A nanobody against a gammaproteobacterial histidine kinase

The surface covered by this nanobody lay on a histidine kinase from Gammaproteobacteria. At its centre, a helix ran through a short loop into a strand, with another loop and the C-terminal helix alongside. It offered exposed backbone, hydrophobic side chains and several charges.

The target sequence, possibly one domain of the protein: MIIKPNPKQILLVDDDELFLKILTQYLDEAQYSYIACKDSQLAQNYLLQDPDKFFVVLSDRVMPKLHGLQLLTQMKRNALEIPLVLFSGEASKEERCEAIAQGVYDFFYKPISKELLFALLKKIKKQLL

The starting nanobody: QVQLVESGGGLVQPGGSLRLSCAASGRTFGFYAMNWVRQPPGKGLEWVSGISGSGSFTTYADSVEGRFTIIRDNDKKMVYLQMTSLKTEDTAVYYCAKGGATGSTDGLDYEGQGTQVTVSS

All structures and binding changes described here were predicted by a computational model, and none was observed in an experiment. Numbering ran sequentially along each chain, without an antibody scheme.

At the start, binder residues 28, 31 and 32 met the target loop around Glu81, while binder residues 53, 54, 56 and 57 lay along the target from Val104 to Phe107. A script chose the swaps and built each variant from the best design so far, called the template.

The first variant changed binder serine 52 to arginine. The serine had only grazed target Ile100, Val104, Tyr105 and Asp106. Predicted binding was far weaker, and the nanobody could not be placed reliably. Arginine was probably too long for this space, even with an acidic residue nearby.

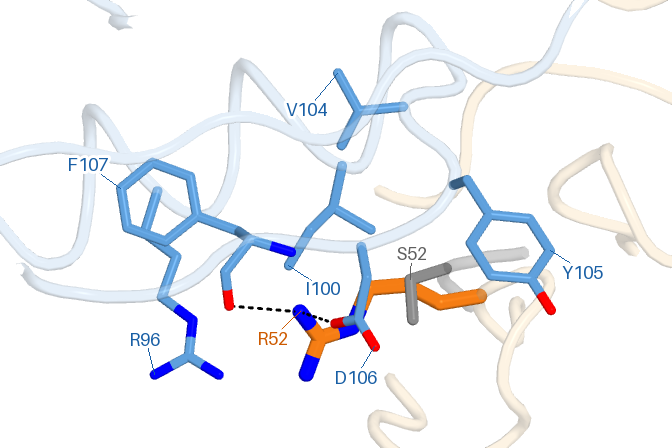
Serine 52 to arginine near target Ile100 and Asp106, with the old side chain gray, the new one orange and target residues blue. In every panel, a dashed line is a polar contact in that particular model; the description keeps to bonds found in a majority of the models.

Next came binder glycine 100 to glutamate. The glycine's backbone had formed a hydrogen bond with that of target Ala101. This variant ranked worse than the template. It had no dependable pose, but one plausible cause was a negative charge brought close to the target's backbone carbonyl oxygens.

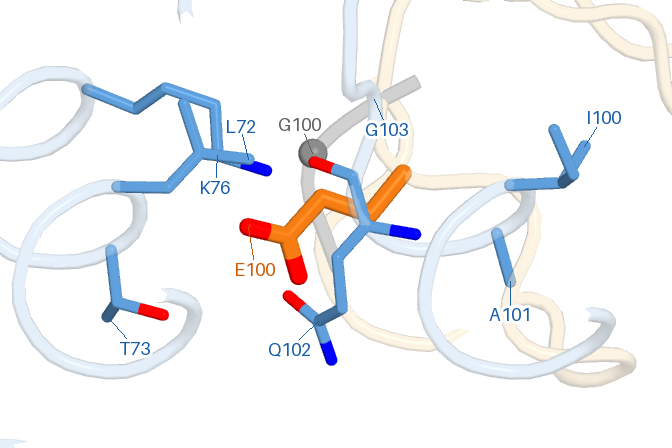
Glycine 100 to glutamate, laid onto the earlier design's pose near target Lys76, Ala101 and Gln102.

Another swap took binder serine 52 to isoleucine, again at the light contact with target Ile100 and residues 104 to 106. It scored above the template and replaced it. The isoleucine packed against target Ile100 and Asp106, and the pose shifted. Binder Tyr32 traded hydrogen bonds to the backbone of target Leu80 and Ile82 for one to Glu81, binder Asn74 reached target Gln127, and binder Asp75 formed a salt bridge with target Lys126. A compact hydrophobic side chain seemed to fill room that serine left empty and arginine overran.

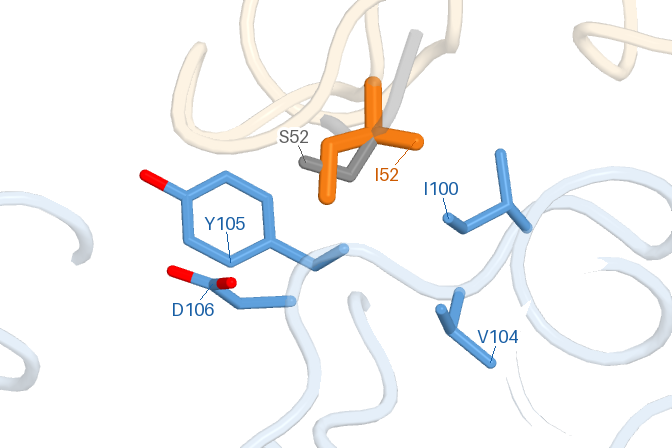
Serine 52 to isoleucine, with target Ile100, Val104, Tyr105 and Asp106.

On this template, a variant changed binder serine 54 to glycine. The serine had rested against target Tyr105 and Asp106 and hydrogen-bonded to both, while its backbone bonded to target Lys123. The result was a predicted loss. Glycine kept the bonds made by the binder backbone, but the side-chain bonds and packing disappeared, suggesting that the small hydroxyl group did useful work.

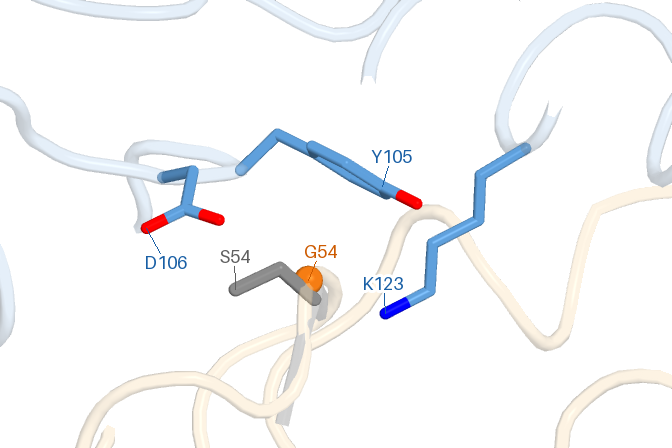
Serine 54 to glycine, beside target Tyr105, Asp106 and Lys123.

Binder threonine 102 to tyrosine enlarged a residue that had leaned on target Ala101. The variant ranked about level with the template and was not kept. Tyrosine touched target Cys97 as well as Ala101, but that extra reach apparently added little.

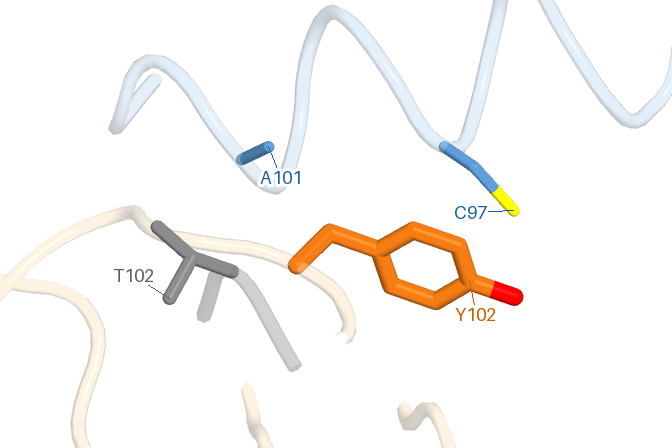
Threonine 102 to tyrosine, with target Cys97 and Ala101.

Two binder swaps then came together, glycine 30 to phenylalanine and serine 56 to threonine. The glycine had brushed target Tyr105 and Gln127, and the serine had hydrogen-bonded to target Asp106. The pair was superior by the score, and both entered the template. Phenylalanine lay against target Tyr105, Gln127 and Leu128, while threonine kept the bond to Asp106 and added packing there. Binder Phe31 also left target Leu128 and gained contact with Glu81 and Ile82. Both swaps plausibly buried more surface, and this comparison could not divide the credit.

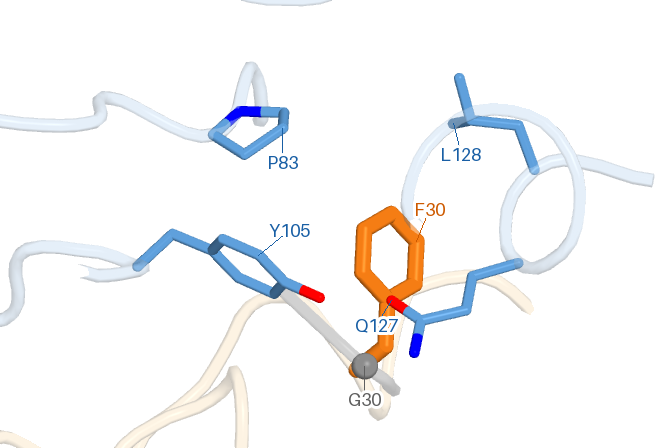
Glycine 30 to phenylalanine, among target Pro83, Tyr105, Gln127 and Leu128.

Binder phenylalanine 31 to tyrosine added a hydroxyl to a ring seated on target Glu81, Ile82 and Pro83. Predicted binding was weaker. Yet tyrosine retained those contacts, reached target Leu128 and hydrogen-bonded to the backbone of Glu81. The contacts did not explain the loss, though partly burying a hydroxyl may have carried a cost.

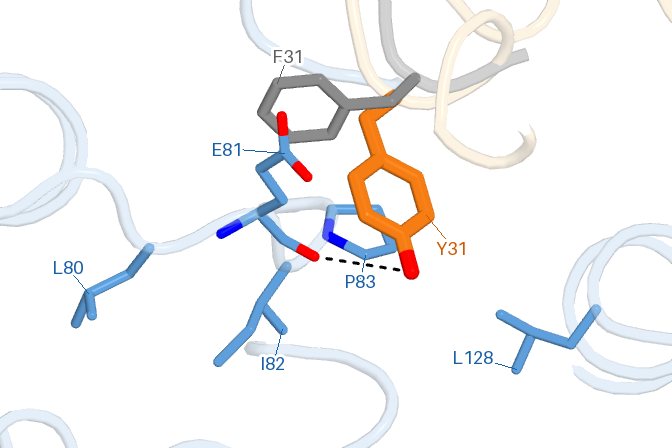
Phenylalanine 31 to tyrosine, by target Glu81, Ile82, Pro83 and Leu128.

The next variant combined binder isoleucine 52 to serine with glycine 53 to serine. The isoleucine had packed against target Ile100 and Asp106, while the glycine had made only faint contact with target Tyr105. It scored far below the template, and no trustworthy pose emerged. Undoing the earlier gain at position 52 probably contributed, and a side chain at 53 may have added strain.

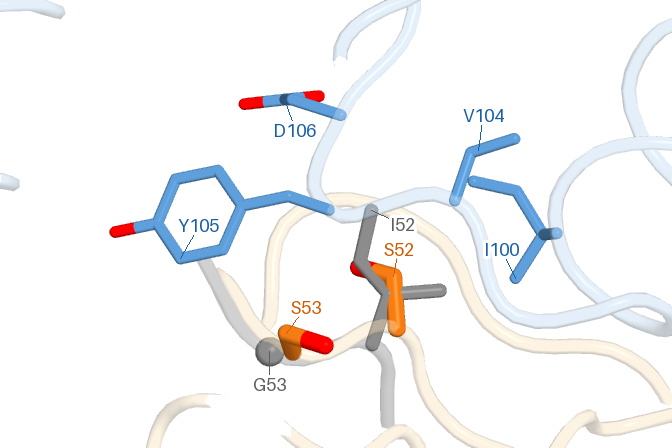
Isoleucine 52 to serine and glycine 53 to serine, near target Ile100, Tyr105 and Asp106.

Binder phenylalanine 30 to serine replaced the ring lying on target Tyr105, Gln127 and Leu128. This variant was inferior by the score. Serine touched Gln127 and hydrogen-bonded to it, but reached neither of the others, and binder Phe31 exchanged target Ile82 for Leu128. The new bond apparently could not make up for the ring.

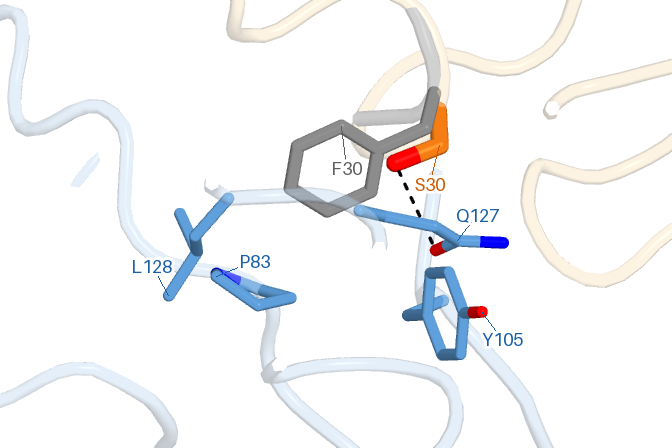
Phenylalanine 30 to serine, with target Tyr105, Gln127 and Leu128.

Binder phenylalanine 30 to tyrosine started from the same contacts with target Tyr105, Gln127 and Leu128. Predicted binding was essentially unchanged, and phenylalanine stayed. Tyrosine packed only against Gln127, which also gained a hydrogen bond from binder Asp75 and lost its contact with binder Asn74. Aromatic bulk may have mattered more than the ring's exact partners, or the new bond may have compensated.

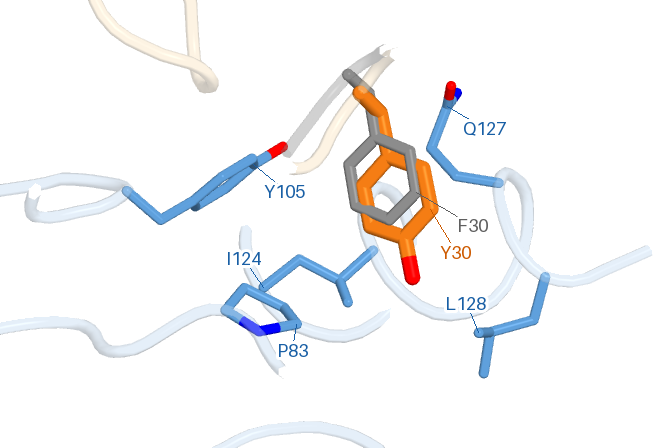
Phenylalanine 30 to tyrosine, near target Tyr105, Ile124, Gln127 and Leu128.

Then came binder serine 54 to glutamate, at the residue hydrogen-bonded to target Tyr105, Asp106 and Lys123. The predicted loss was large, and the nanobody's placement became uncertain. A longer, acidic side chain probably crowded the site and repelled Asp106. Together with the glycine result, this pointed to a need for a small hydrogen-bond donor.

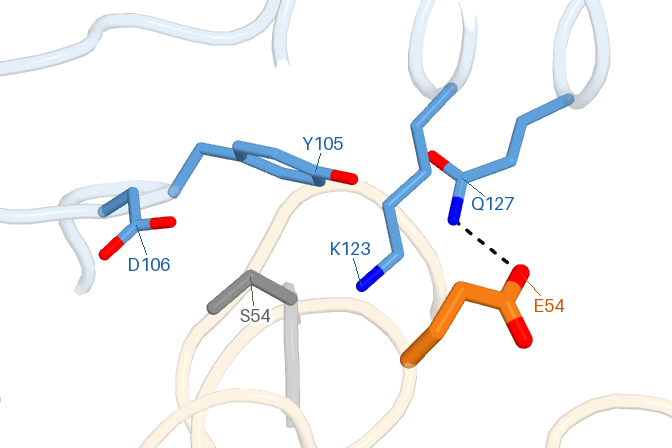
Serine 54 to glutamate, beside target Tyr105, Asp106 and Lys123.

Binder glycine 100 to asparagine altered a residue that by now only skimmed target Ala101. Predicted binding was stronger, and this variant became the template. Asparagine hydrogen-bonded to the backbone of Ala101, and binder Thr102 settled against the same target residue. Unlike glutamate, a neutral amide could donate a hydrogen bond to a carbonyl at the helix end, which may explain their opposite outcomes.

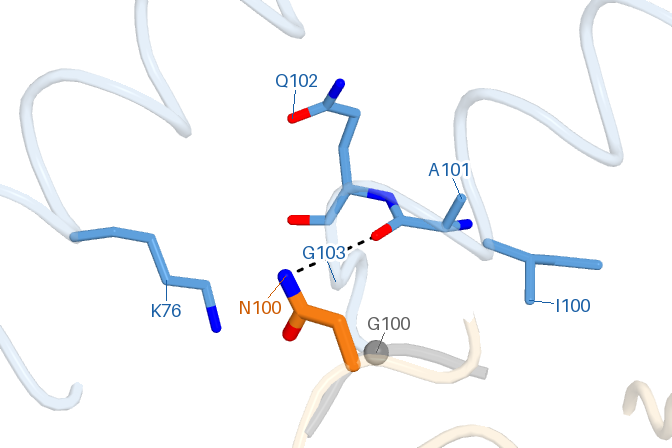
Glycine 100 to asparagine, with target Ala101, Gln102 and Gly103.

The following swap, binder phenylalanine 30 to asparagine, put an amide where the ring had met target Tyr105, Gln127 and Leu128. It ranked far worse than the new template. Asparagine held only Gln127, and binder Phe31 gave up target Glu81 and Ile82 for Leu128. As with serine, a smaller polar residue seemed both to cover less and to let its neighbour drift.

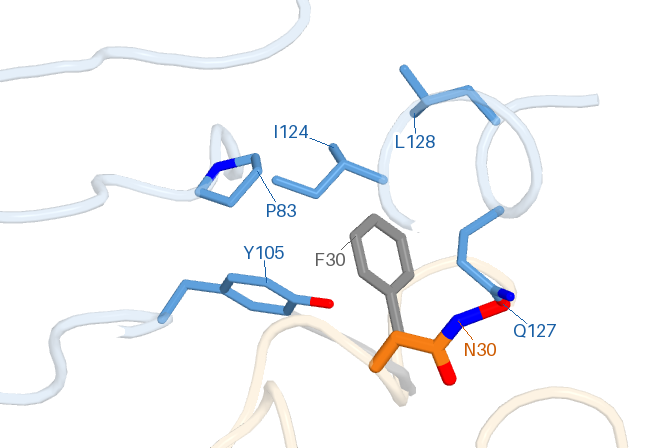
Phenylalanine 30 to asparagine, among target Pro83, Tyr105, Gln127 and Leu128.

Binder phenylalanine 30 to glycine exchanged that same ring, on target Tyr105, Gln127 and Leu128, for the starting residue. Predicted binding was much weaker. Glycine scarcely reached the target. Binder Phe31 moved onto target Ile124, Gln127 and Leu128, leaving Glu81 and Ile82, and binder Thr28 lost its packing on Glu81. Because binder Thr56 remained, this variant isolated the value of Phe30, which probably covered the helix and freed Phe31 to cover the loop.

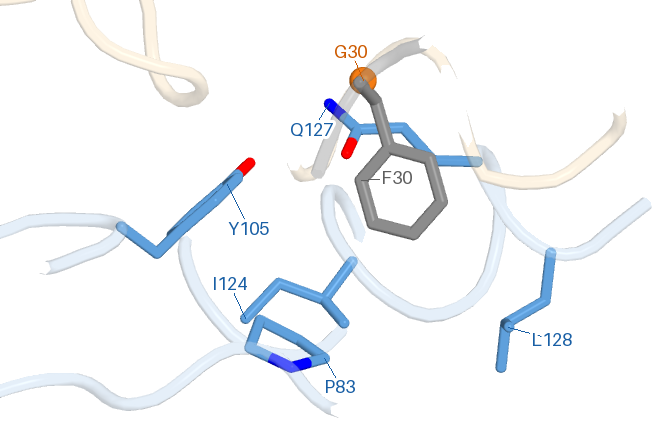
Phenylalanine 30 to glycine, with target Tyr105, Ile124, Gln127 and Leu128.

Another variant paired binder glycine 53 to serine with serine 54 to glycine. Gly53 had lightly touched target Tyr105, while Ser54 had packed and hydrogen-bonded with target Tyr105 and Asp106. The pair was far inferior by the score. The new serine packed against Tyr105, but binder Phe30 lost that contact, and position 54 made only backbone bonds, to target Tyr105 and Lys123. Moving the hydroxyl one place along apparently failed to replace its bonds, although each swap's share remained uncertain.

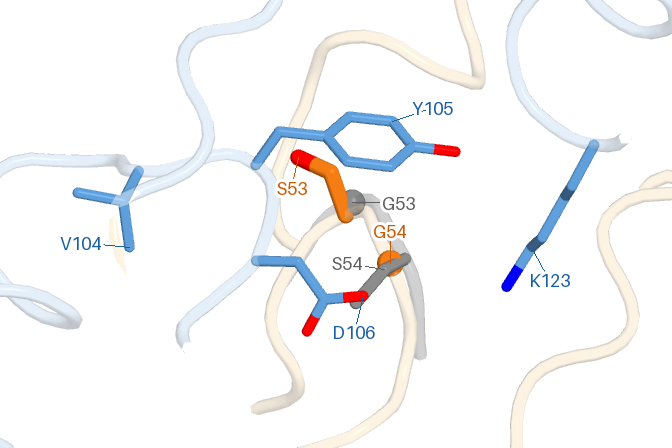
Glycine 53 to serine and serine 54 to glycine, along target Val104, Tyr105 and Asp106.

Binder glycine 50 to isoleucine added a side chain at a position with no consistent target contact. The variant scored far below the template. Isoleucine just grazed target Ile100, while binder Asn100 lost its bond to the backbone of target Ala101 and lay against Gln102 and Gly103 instead. The added bulk may have disturbed the nanobody's own loops.

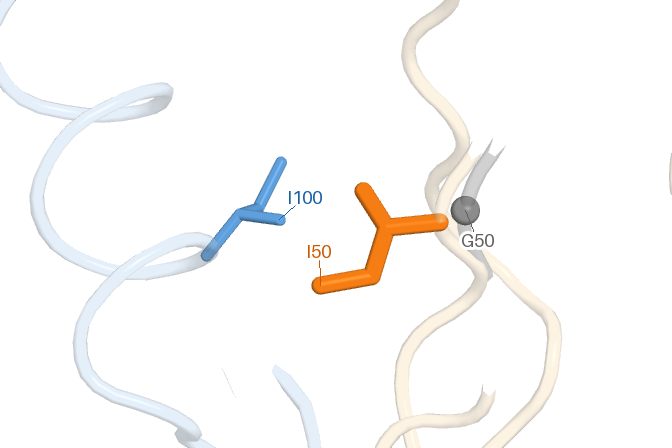
Glycine 50 to isoleucine, near target Ile100.

Binder phenylalanine 57 to tryptophan came together with threonine 59 to serine. The phenylalanine had nestled against target Arg96, Ile100 and Phe107, and the threonine had just reached Ile100. This variant ranked worse. Tryptophan kept Arg96 and Ile100 but lost Phe107, and serine made no lasting contact. Elsewhere, binder Tyr32 gained packing on target Glu81, and binder Asn100 on target Gln102. A poorer fit of the larger ring was plausible, but neither swap was tested alone.

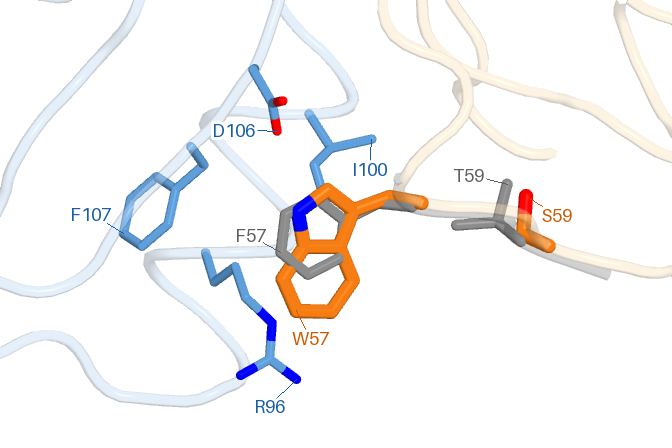
Phenylalanine 57 to tryptophan and threonine 59 to serine, with target Arg96, Ile100 and Phe107.

The best design overall carried glycine 30 to phenylalanine, serine 52 to isoleucine, serine 56 to threonine and glycine 100 to asparagine. It ranked far better than the start, and its interface was predicted with moderate confidence.

Its sequence: QVQLVESGGGLVQPGGSLRLSCAASGRTFFFYAMNWVRQPPGKGLEWVSGIIGSGTFTTYADSVEGRFTIIRDNDKKMVYLQMTSLKTEDTAVYYCAKGNATGSTDGLDYEGQGTQVTVSS

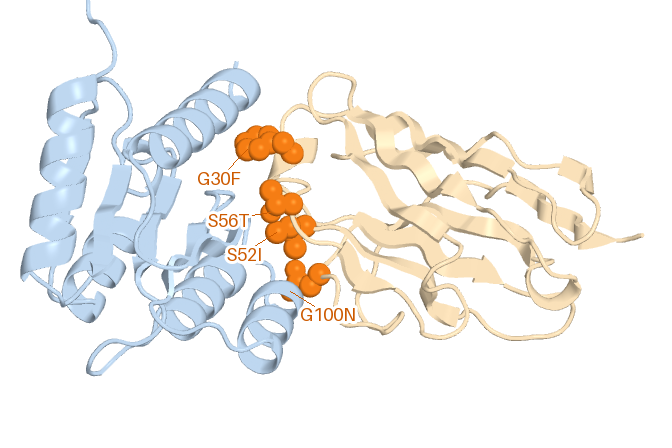
The whole final complex, with the target pale blue, the binder pale orange and side chains that differ from the start as orange spheres.

The predictions favored an aromatic ring at binder position 30, by target Tyr105, Gln127 and Leu128, with phenylalanine at 31 covering the target's Glu81 loop. They favored a compact hydrophobic residue at binder 52 against target Ile100, serine at binder 54 bonding to target Tyr105 and Asp106, and a neutral amide at binder 100 for the backbone of target Ala101. Binder Thr56 on target Asp106, binder Phe57 on target Arg96, Ile100 and Phe107, and the polar links from binder Tyr32 and Asp75 supported this interface, though none was tested separately.

Within the binder, the predictions argued against glycine or small polar residues at 30, tyrosine at 31, isoleucine at 50, arginine at 52, glycine at 54, and glutamate at 54 or 100. Glycine remained the safer choice at 53, on the evidence of paired swaps only. Extra contacts alone were no guarantee of a predicted gain, and the favored side chains appeared to match both the room available and the chemistry facing them.